User: The target is an SH3 domain-containing protein from Streptomyces.

Target sequence: MRMRAKVVTTIAAGLLAAAGMSAPTAAAVGQDTRAPASGQTVTNTWVYTWTSANIRSCASTQCSINYTVPANYELSAICWAHGQWVSQNGVSHDKWVLLGSGSSWIWGGLLKGNQTGNVPNQC

Starting binder sequence: MEEIRRDMKKIYEEQSEPMIELQKIANEKGEDSEEYKKFRAEFDKENKEKIDKLAEKYGEEYNELL

Co-folded model of the target and the binder:
Amino acid sequence: MRMRAKVVTTIAAGLLAAAGMSAPTAAAVGQDTRAPASGQTVTNTWVYTWTSANIRSCASTQCSINYTVPANYELSAICWAHGQWVSQNGVSHDKWVLLGSGSSWIWGGLLKGNQTGNVPNQC
Amino acid sequence: MEEIRRDMKKIYEEQSEPMIELQKIANEKGEDSEEYKKFRAEFDKENKEKIDKLAEKYGEEYNELL
Repeated sequence: MRMRAKVVTTIAAGLLAAAGMSAPTAAAVGQDTRAPASGQTVTNTWVYTWTSANIRSCASTQCSINYTVPANYELSAICWAHGQWVSQNGVSHDKWVLLGSGSSWIWGGLLKGNQTGNVPNQC
Repeated sequence: MEEIRRDMKKIYEEQSEPMIELQKIANEKGEDSEEYKKFRAEFDKENKEKIDKLAEKYGEEYNELL
């Protein structure tokens, strides 16, 4: 199998695997790929993955994966923040990029461009 | 598999106190202050060394986390 199945192993009191959301949040994907509505105060930066990437629920690989995207995938980014230090392909830093949904994060080293995928604003 | 996640978690937990201190310095003196820059440089150096070693140790398994 080429695709990883998302595994939700969280055991919460009273909600053991029942109605668990194993699929990515479709609303988040939609908002992560669109520009903000006209007249919003939030601006976006278009960023592009250089490799396949896990899109996380917070700025850490310890957070659940919301969904996965292939290389050369376009995403709408809001701002960047410091999170978990990560290294790949000779790049290593702690800058993570918040995506348009406000609920999705990608490590900046997976993006083409500078450490934040050319996202200028810190959150 | 769970071993790499445990190692990553430990390194991330060790970042916690220094990141709080960095935020305190940023709030009080700004990120362009010499105190912030010095502390950030030491923090970055230490974490780069730790995470690079971990990535090398686990190889492709590490990349799957990203």

Advisor: Every structure and binding outcome discussed here is computed, not measured.

User: What does Met19Tyr + Arg40Tyr do to the starting binder?

Advisor: Predicted affinity is lower. The binder's Met19, in helix 1, lies against the target's His82 and Gly83, whereas Tyr19 only grazes His82. In helix 2, Arg40 hydrogen-bonds to His82 and forms a salt bridge with the target's Asp94; Tyr40 gives up both and rests against Trp85. Losing the charge pair plausibly hurts, though either substitution could be responsible. The starting binder remains the best design so far.

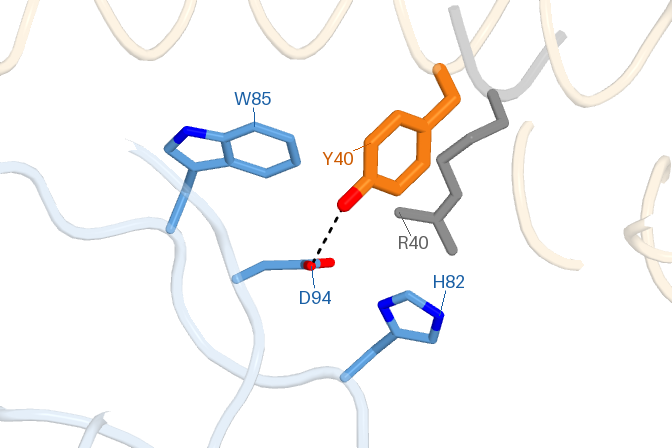
Arg40Tyr near the target's His82, Trp85 and Asp94, with the old side chain gray, the new one orange and target residues blue. Throughout, dashed lines are the polar contacts of just the one model drawn; the text follows the consensus of the predictions, so the two can differ.

User: What about Asn63Phe + Glu64Asp, in helix 3?

Advisor: This design underperforms the starting binder in silico and is dropped. The binder's Asn63 hydrogen-bonds to the target's Gln88, and Glu64 bonds through its backbone to Asn54. A phenylalanine side chain cannot replace the bond to Gln88, which may matter, but the new complex is too uncertain to show contacts or separate the two effects.

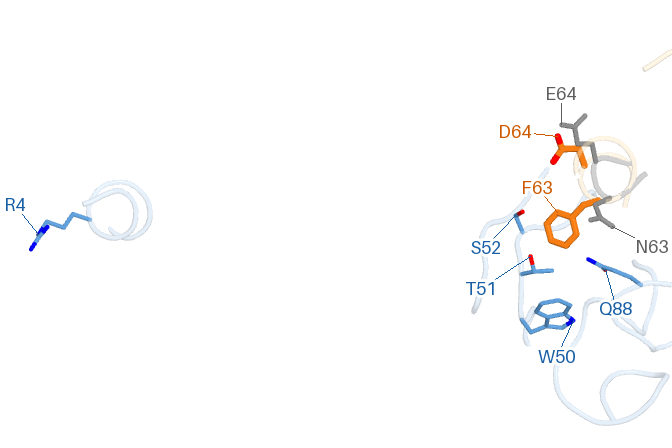
Asn63Phe + Glu64Asp, with the target's Arg4, Trp50, Thr51, Ser52 and Gln88.

User: And Tyr62Asn?

Advisor: It is a much poorer predicted binder, so it is not kept. The binder's Tyr62, in helix 3, leans on the target's Ser87 and hydrogen-bonds to its backbone. The variant cannot be placed reliably on the target. Asparagine is smaller and more polar, so it may offer too little surface for packing.

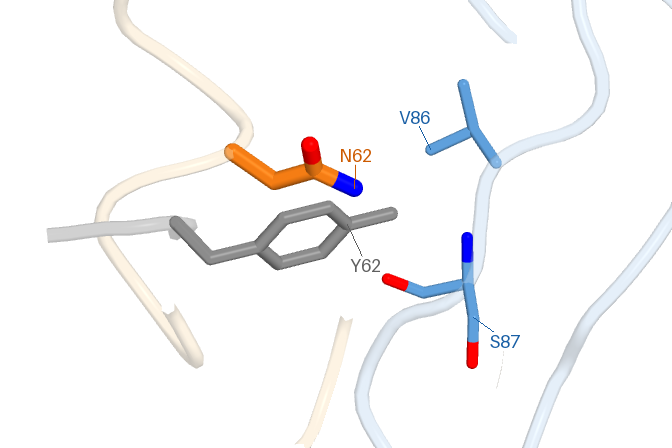
Tyr62Asn laid onto the earlier design's pose, beside the target's Val86 and Ser87.

User: How does Ile51Tyr + Tyr62Leu fare?

Advisor: Predicted affinity is much higher, making this the best design so far. The binder's Ile51, in helix 2, covers the target's strand around Trp85, Val86 and Ser87. Tyr51 keeps that packing and adds hydrogen bonds to Gln84 and the Trp85 backbone, as suits a ring with a polar tip. Leu62 gives up tyrosine's contacts with Ser87 and settles against Gln88.

Elsewhere, the binder's Glu31 and Asn63 gain hydrogen bonds to the target's His82 and Asn89, respectively, and its Asp44 no longer sits near the like-charged Asp94. Neither substitution can take sole credit, and both carry forward.

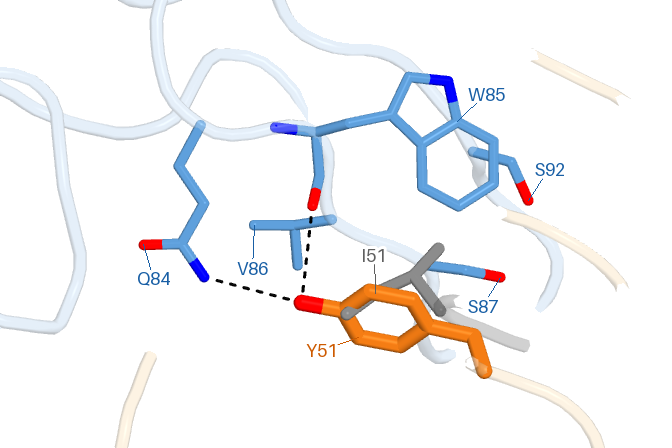
Ile51Tyr with the target's Gln84, Trp85, Val86, Ser87 and Ser92.

User: What happens when Glu64Leu is added?

Advisor: It outperforms the best design so far in silico and takes its place. Both glutamate and leucine at binder position 64 reach the target's Asn54 through a backbone hydrogen bond, so the contacts do not explain the gain. Leucine may help by favoring the helix or removing a charge.

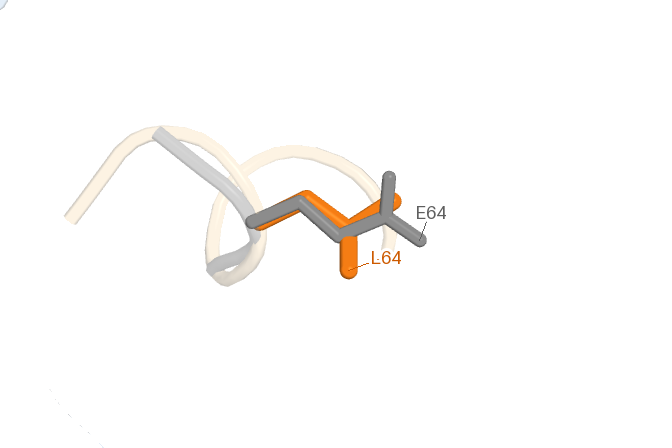
Glu64Leu, with the old binder laid onto the new pose and no target residue close enough to draw.

User: What is the effect of Glu13Arg + Glu31Met?

Advisor: Predicted affinity is much lower, and the pair is discarded. The binder's Glu13, in helix 1, only brushes the target's Met1, while Glu31, in a loop, hydrogen-bonds to His82. Methionine is poorly suited to that bond, and arginine reverses a charge. Either could matter, and the modelled complex is too doubtful to say which.

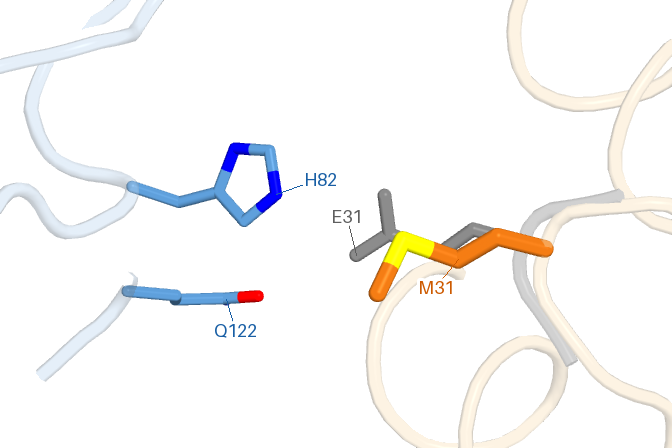
Glu31Met laid onto the earlier design's pose, near the target's His82 and Gln122.

User: What about Leu66Gly, at the binder's C-terminus?

Advisor: The result is a far poorer predicted binder and is set aside. The binder's Leu66 nestles among the target's Val86, Gln88, Trp107 and Leu110 and makes a backbone-to-backbone hydrogen bond with Asn54. With glycine, the binder adopts a different pose, and this residue's backbone bonds to Arg56 instead. Leucine probably anchors the chain end in a largely hydrophobic patch that glycine cannot fill.

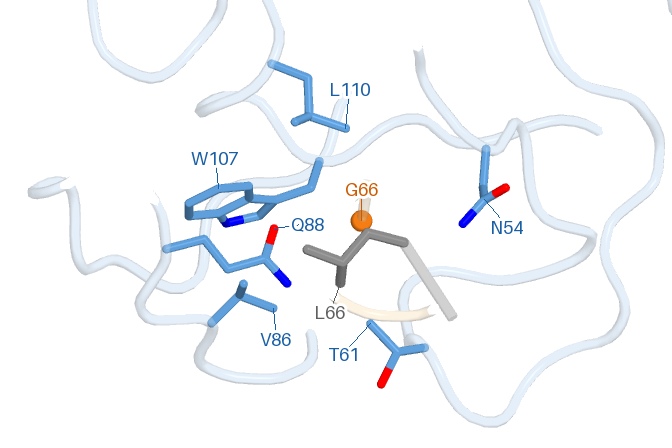
Leu66Gly with the target's Asn54, Thr61, Val86, Gln88, Trp107 and Leu110.

User: And Asp44Asn, in helix 2?

Advisor: This is a better predicted binder and becomes the best design so far. The binder's Asp44 hydrogen-bonds to the target's Trp85, while Asn44 simply rests against it. A neutral amide may be easier to bury beside tryptophan than a carboxylate.

Other contacts shift too. The binder's Glu31 bonds to the target's Gln122, Arg40 leans on His82, and the Asp52 backbone bonds to Ser87, while Gln15 lets go of Trp85 and Met8 loosens from Thr61. The gain may therefore be spread across the interface.

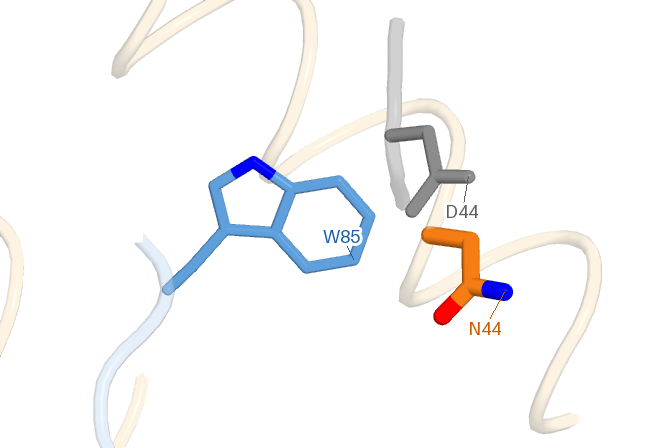
Asp44Asn beside the target's Trp85.

User: How does Glu60Arg + Leu66Gln compare?

Advisor: It underperforms by a wide margin in silico, so Glu60 and Leu66 stay. The binder's Glu60, in helix 3, hardly meets the target's Gln88, whereas Leu66 fills the patch by Val86, Trp107 and Leu110. No dependable binding arrangement emerges for the variant. A polar glutamine in that patch is the likelier cause, consistent with the glycine result, but Arg60 may contribute.

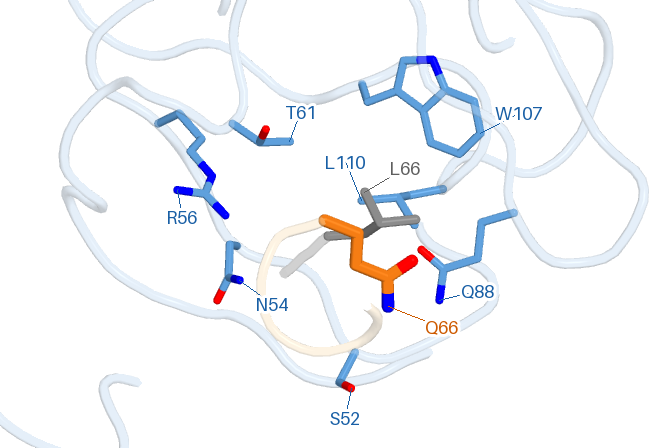
Leu66Gln with the target's Ser52, Asn54, Arg56, Thr61, Gln88, Trp107 and Leu110.

User: What does Tyr12His do?

Advisor: Predicted affinity is far lower, and tyrosine stays. The binder's Tyr12, in helix 1, lies across the target's loop residues Ser60, Gln62 and Gln84. Histidine's position is unresolved, but its smaller, more polar ring may cover that surface less well.

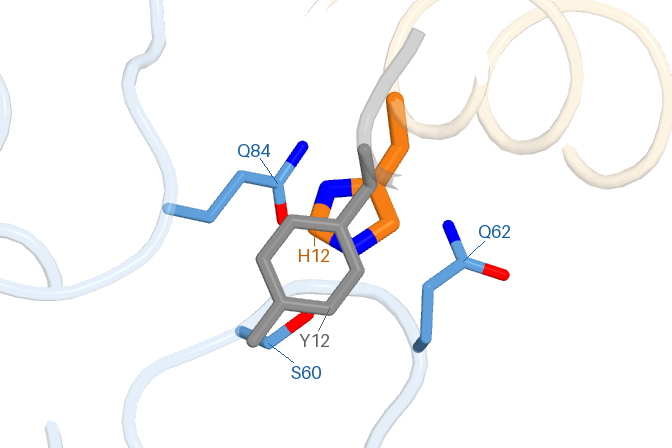
Tyr12His with the target's Ser60, Gln62 and Gln84.

User: And Leu64Phe?

Advisor: Phenylalanine makes a much poorer predicted binder, with no trustworthy placement, and is not adopted. The binder's Leu64 meets the target's Asn54 only through its backbone, so the contacts give no clear reason. Since leucine beats both glutamate and phenylalanine, hydrophobicity alone is unlikely to be what counts.

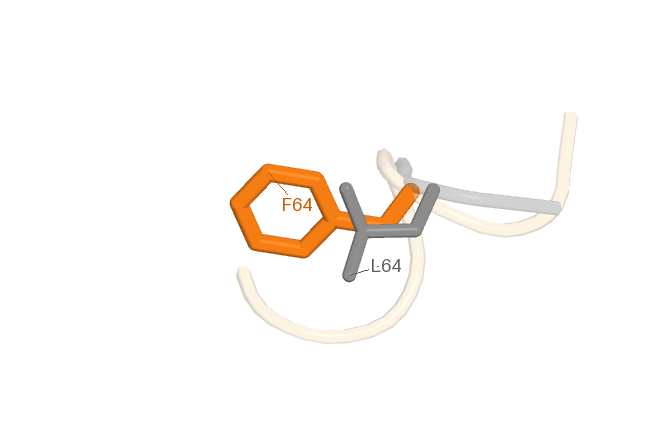
Leu64Phe, with no target residue close enough to draw.

User: What comes of Lys9Arg + Lys48Leu?

Advisor: In silico, the pair greatly underperforms the best design so far, and both lysines remain. The binder's Lys9, in helix 1, rests on the target's Gln62, and Lys48, in helix 2, on Trp85. Arginine keeps the charge with a bulkier tip, while leucine removes charge and reach. Lysine's long chain may suit the tryptophan ring, but the variant's contacts are uncertain and neither substitution is isolated.

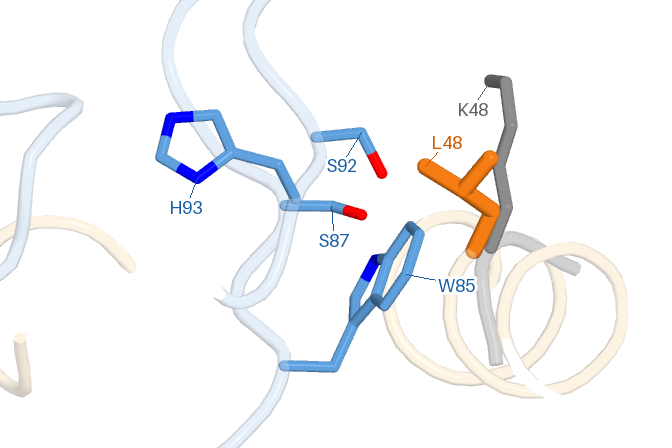
Lys48Leu laid onto the earlier design's pose, with the target's Trp85, Ser87, Ser92 and His93.

User: What about Tyr12Met?

Advisor: Predicted affinity is much lower, so Tyr12 is retained. The prediction cannot settle how this binder sits, leaving nothing to compare with tyrosine's contacts to the target's Ser60, Gln62 and Gln84. Together with the histidine result, this suggests that the site favors a large, flat ring over a smaller ring or a flexible chain.

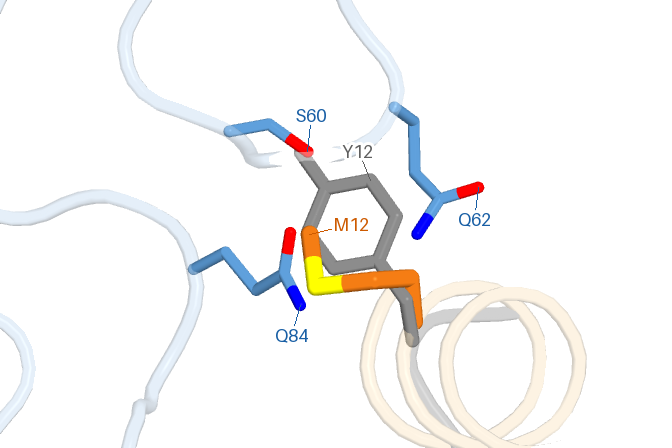
Tyr12Met laid onto the earlier design's pose, with the target's Ser60, Gln62 and Gln84.

User: How does Asn47Asp fare, in helix 2?

Advisor: It is a far poorer predicted binder and is not carried forward. The binder's Asn47 lies against the target's Trp85; Asp47 does too, and adds a hydrogen bond to its backbone. Asn44 also gains a bond to the target's Asp94. However, the binder's Lys9 loses the target's Gln62, and Tyr12 loses Ser60 and Gln84. The weakened helix 1 contacts, or the cost of burying a charge, may outweigh the new bonds. As at position 44, the predictions prefer the amide beside Trp85.

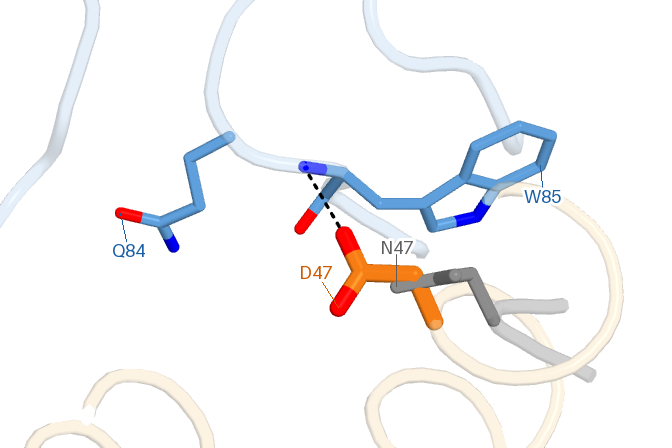
Asn47Asp with the target's Gln84 and Trp85.

User: And Asn63Gln?

Advisor: It underperforms heavily in silico, and asparagine stays. The binder's Gln63 keeps the hydrogen bonds to the target's Gln88 and Asn89 but loses the close packing against Gln88. Farther away, Tyr12 leaves the target's Gln62, Arg40 stops leaning on His82, and Glu31 switches from Gln122 to His82, while Gln15 regains Trp85. The extra methylene may shift how the binder sits, though these small changes hardly explain so large a drop.

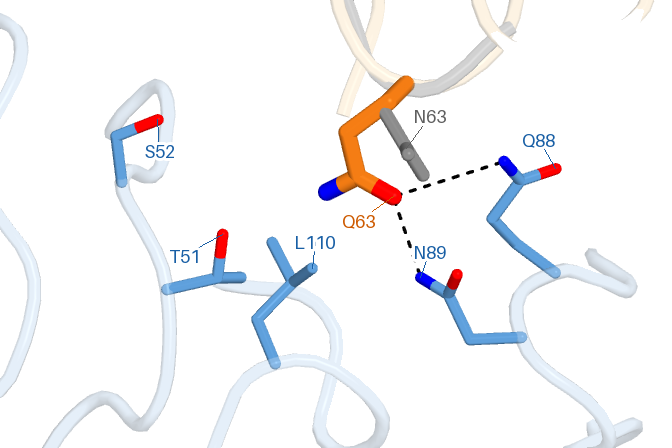
Asn63Gln with the target's Thr51, Ser52, Gln88, Asn89 and Leu110.

User: What does Met19Leu do?

Advisor: With leucine, predicted affinity is much lower, so methionine is kept. The binder's Met19 lies against the target's Gly83, whereas Leu19 only skims Asp94. Several contacts gained with Asn44 disappear, including Glu31's bond to the target's Gln122, although Met8 and Gln15 recover theirs. A slender, unbranched side chain may fit best against glycine, which would also agree with the earlier Tyr19 design.

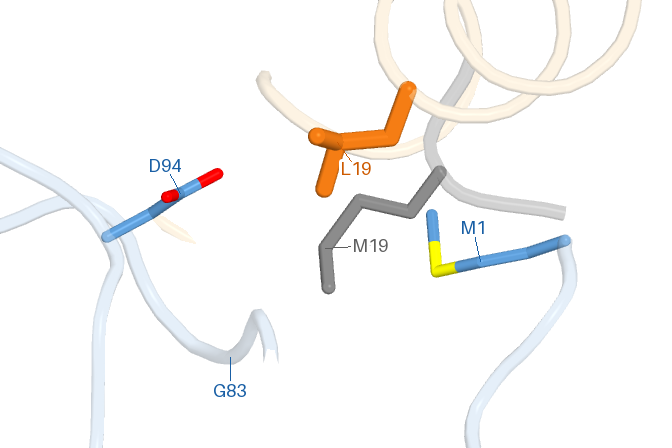
Met19Leu with the target's Met1, Gly83 and Asp94.

User: What about Met8Ala + Glu31Phe?

Advisor: This design is a much poorer predicted binder and is dropped. The binder's Met8, in helix 1, lightly touches the target's Thr61, Gln62 and Gln84, and Glu31 hydrogen-bonds to Gln122. Alanine has little reach and phenylalanine cannot make that bond, but the variant's pose is unreliable. Both designs that replace Glu31 also change another residue, so its importance remains an inference.

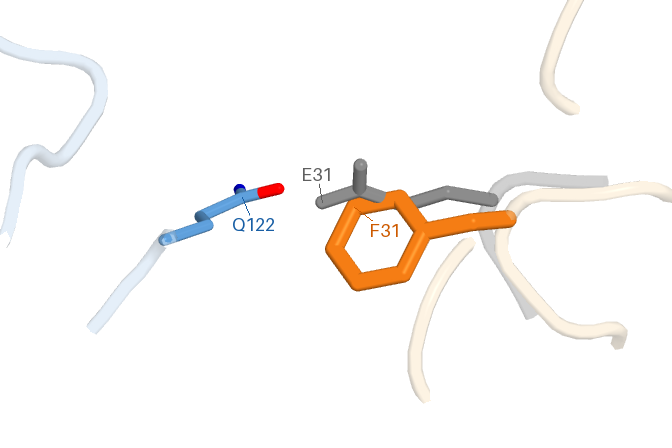
Glu31Phe laid onto the earlier design's pose, near the target's Gln122.

User: Which design is best overall, and what does this target want?

Advisor: The best carries Asp44Asn + Ile51Tyr + Tyr62Leu + Glu64Leu. Its predicted affinity is far higher than the starting binder's, and its interface is modelled with confidence.

Final sequence: MEEIRRDMKKIYEEQSEPMIELQKIANEKGEDSEEYKKFRAEFNKENKEKYDKLAEKYGEELNLLL

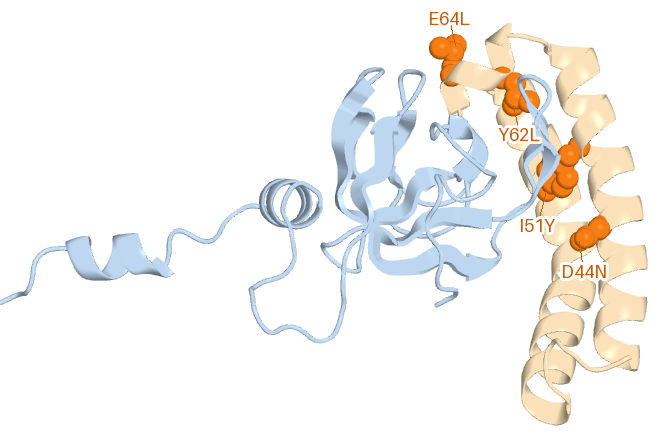
The whole final complex, with the target pale blue, the binder pale orange and side chains that differ from the start as orange spheres.

The predictions favor surrounding the target's Trp85 with the binder's Asn44, Asn47, Lys48 and Tyr51, using neutral amides rather than aspartates at 44 and 47. Tyr51 retains only its Trp85 packing in the final model, so its earlier hydrogen bonds may be dispensable. Nearby, the binder's Arg40 pairs with the target's Asp94, Asp52 bonds to Ser87 and Ser92, and Glu31 bonds to Gln122, though none of these is changed alone.

In helix 1, they favor tyrosine's broad ring at 12, over the target's Ser60, Gln62 and Gln84, and flexible methionine at 19, against Gly83. Toward the C-terminus, they favor leucine at 62, alongside Tyr51; a short amide at 63 for the target's Gln88 and Asn89; leucine at 64, whose backbone meets Asn54; and hydrophobic Leu66 against Val86, Trp107 and Leu110.

They disfavor stripping away the side chain at 66, replacing the ring at 12, putting asparagine at 62 or phenylalanine at 64, and assuming that a conservative substitution is harmless at 19, 47 or 63.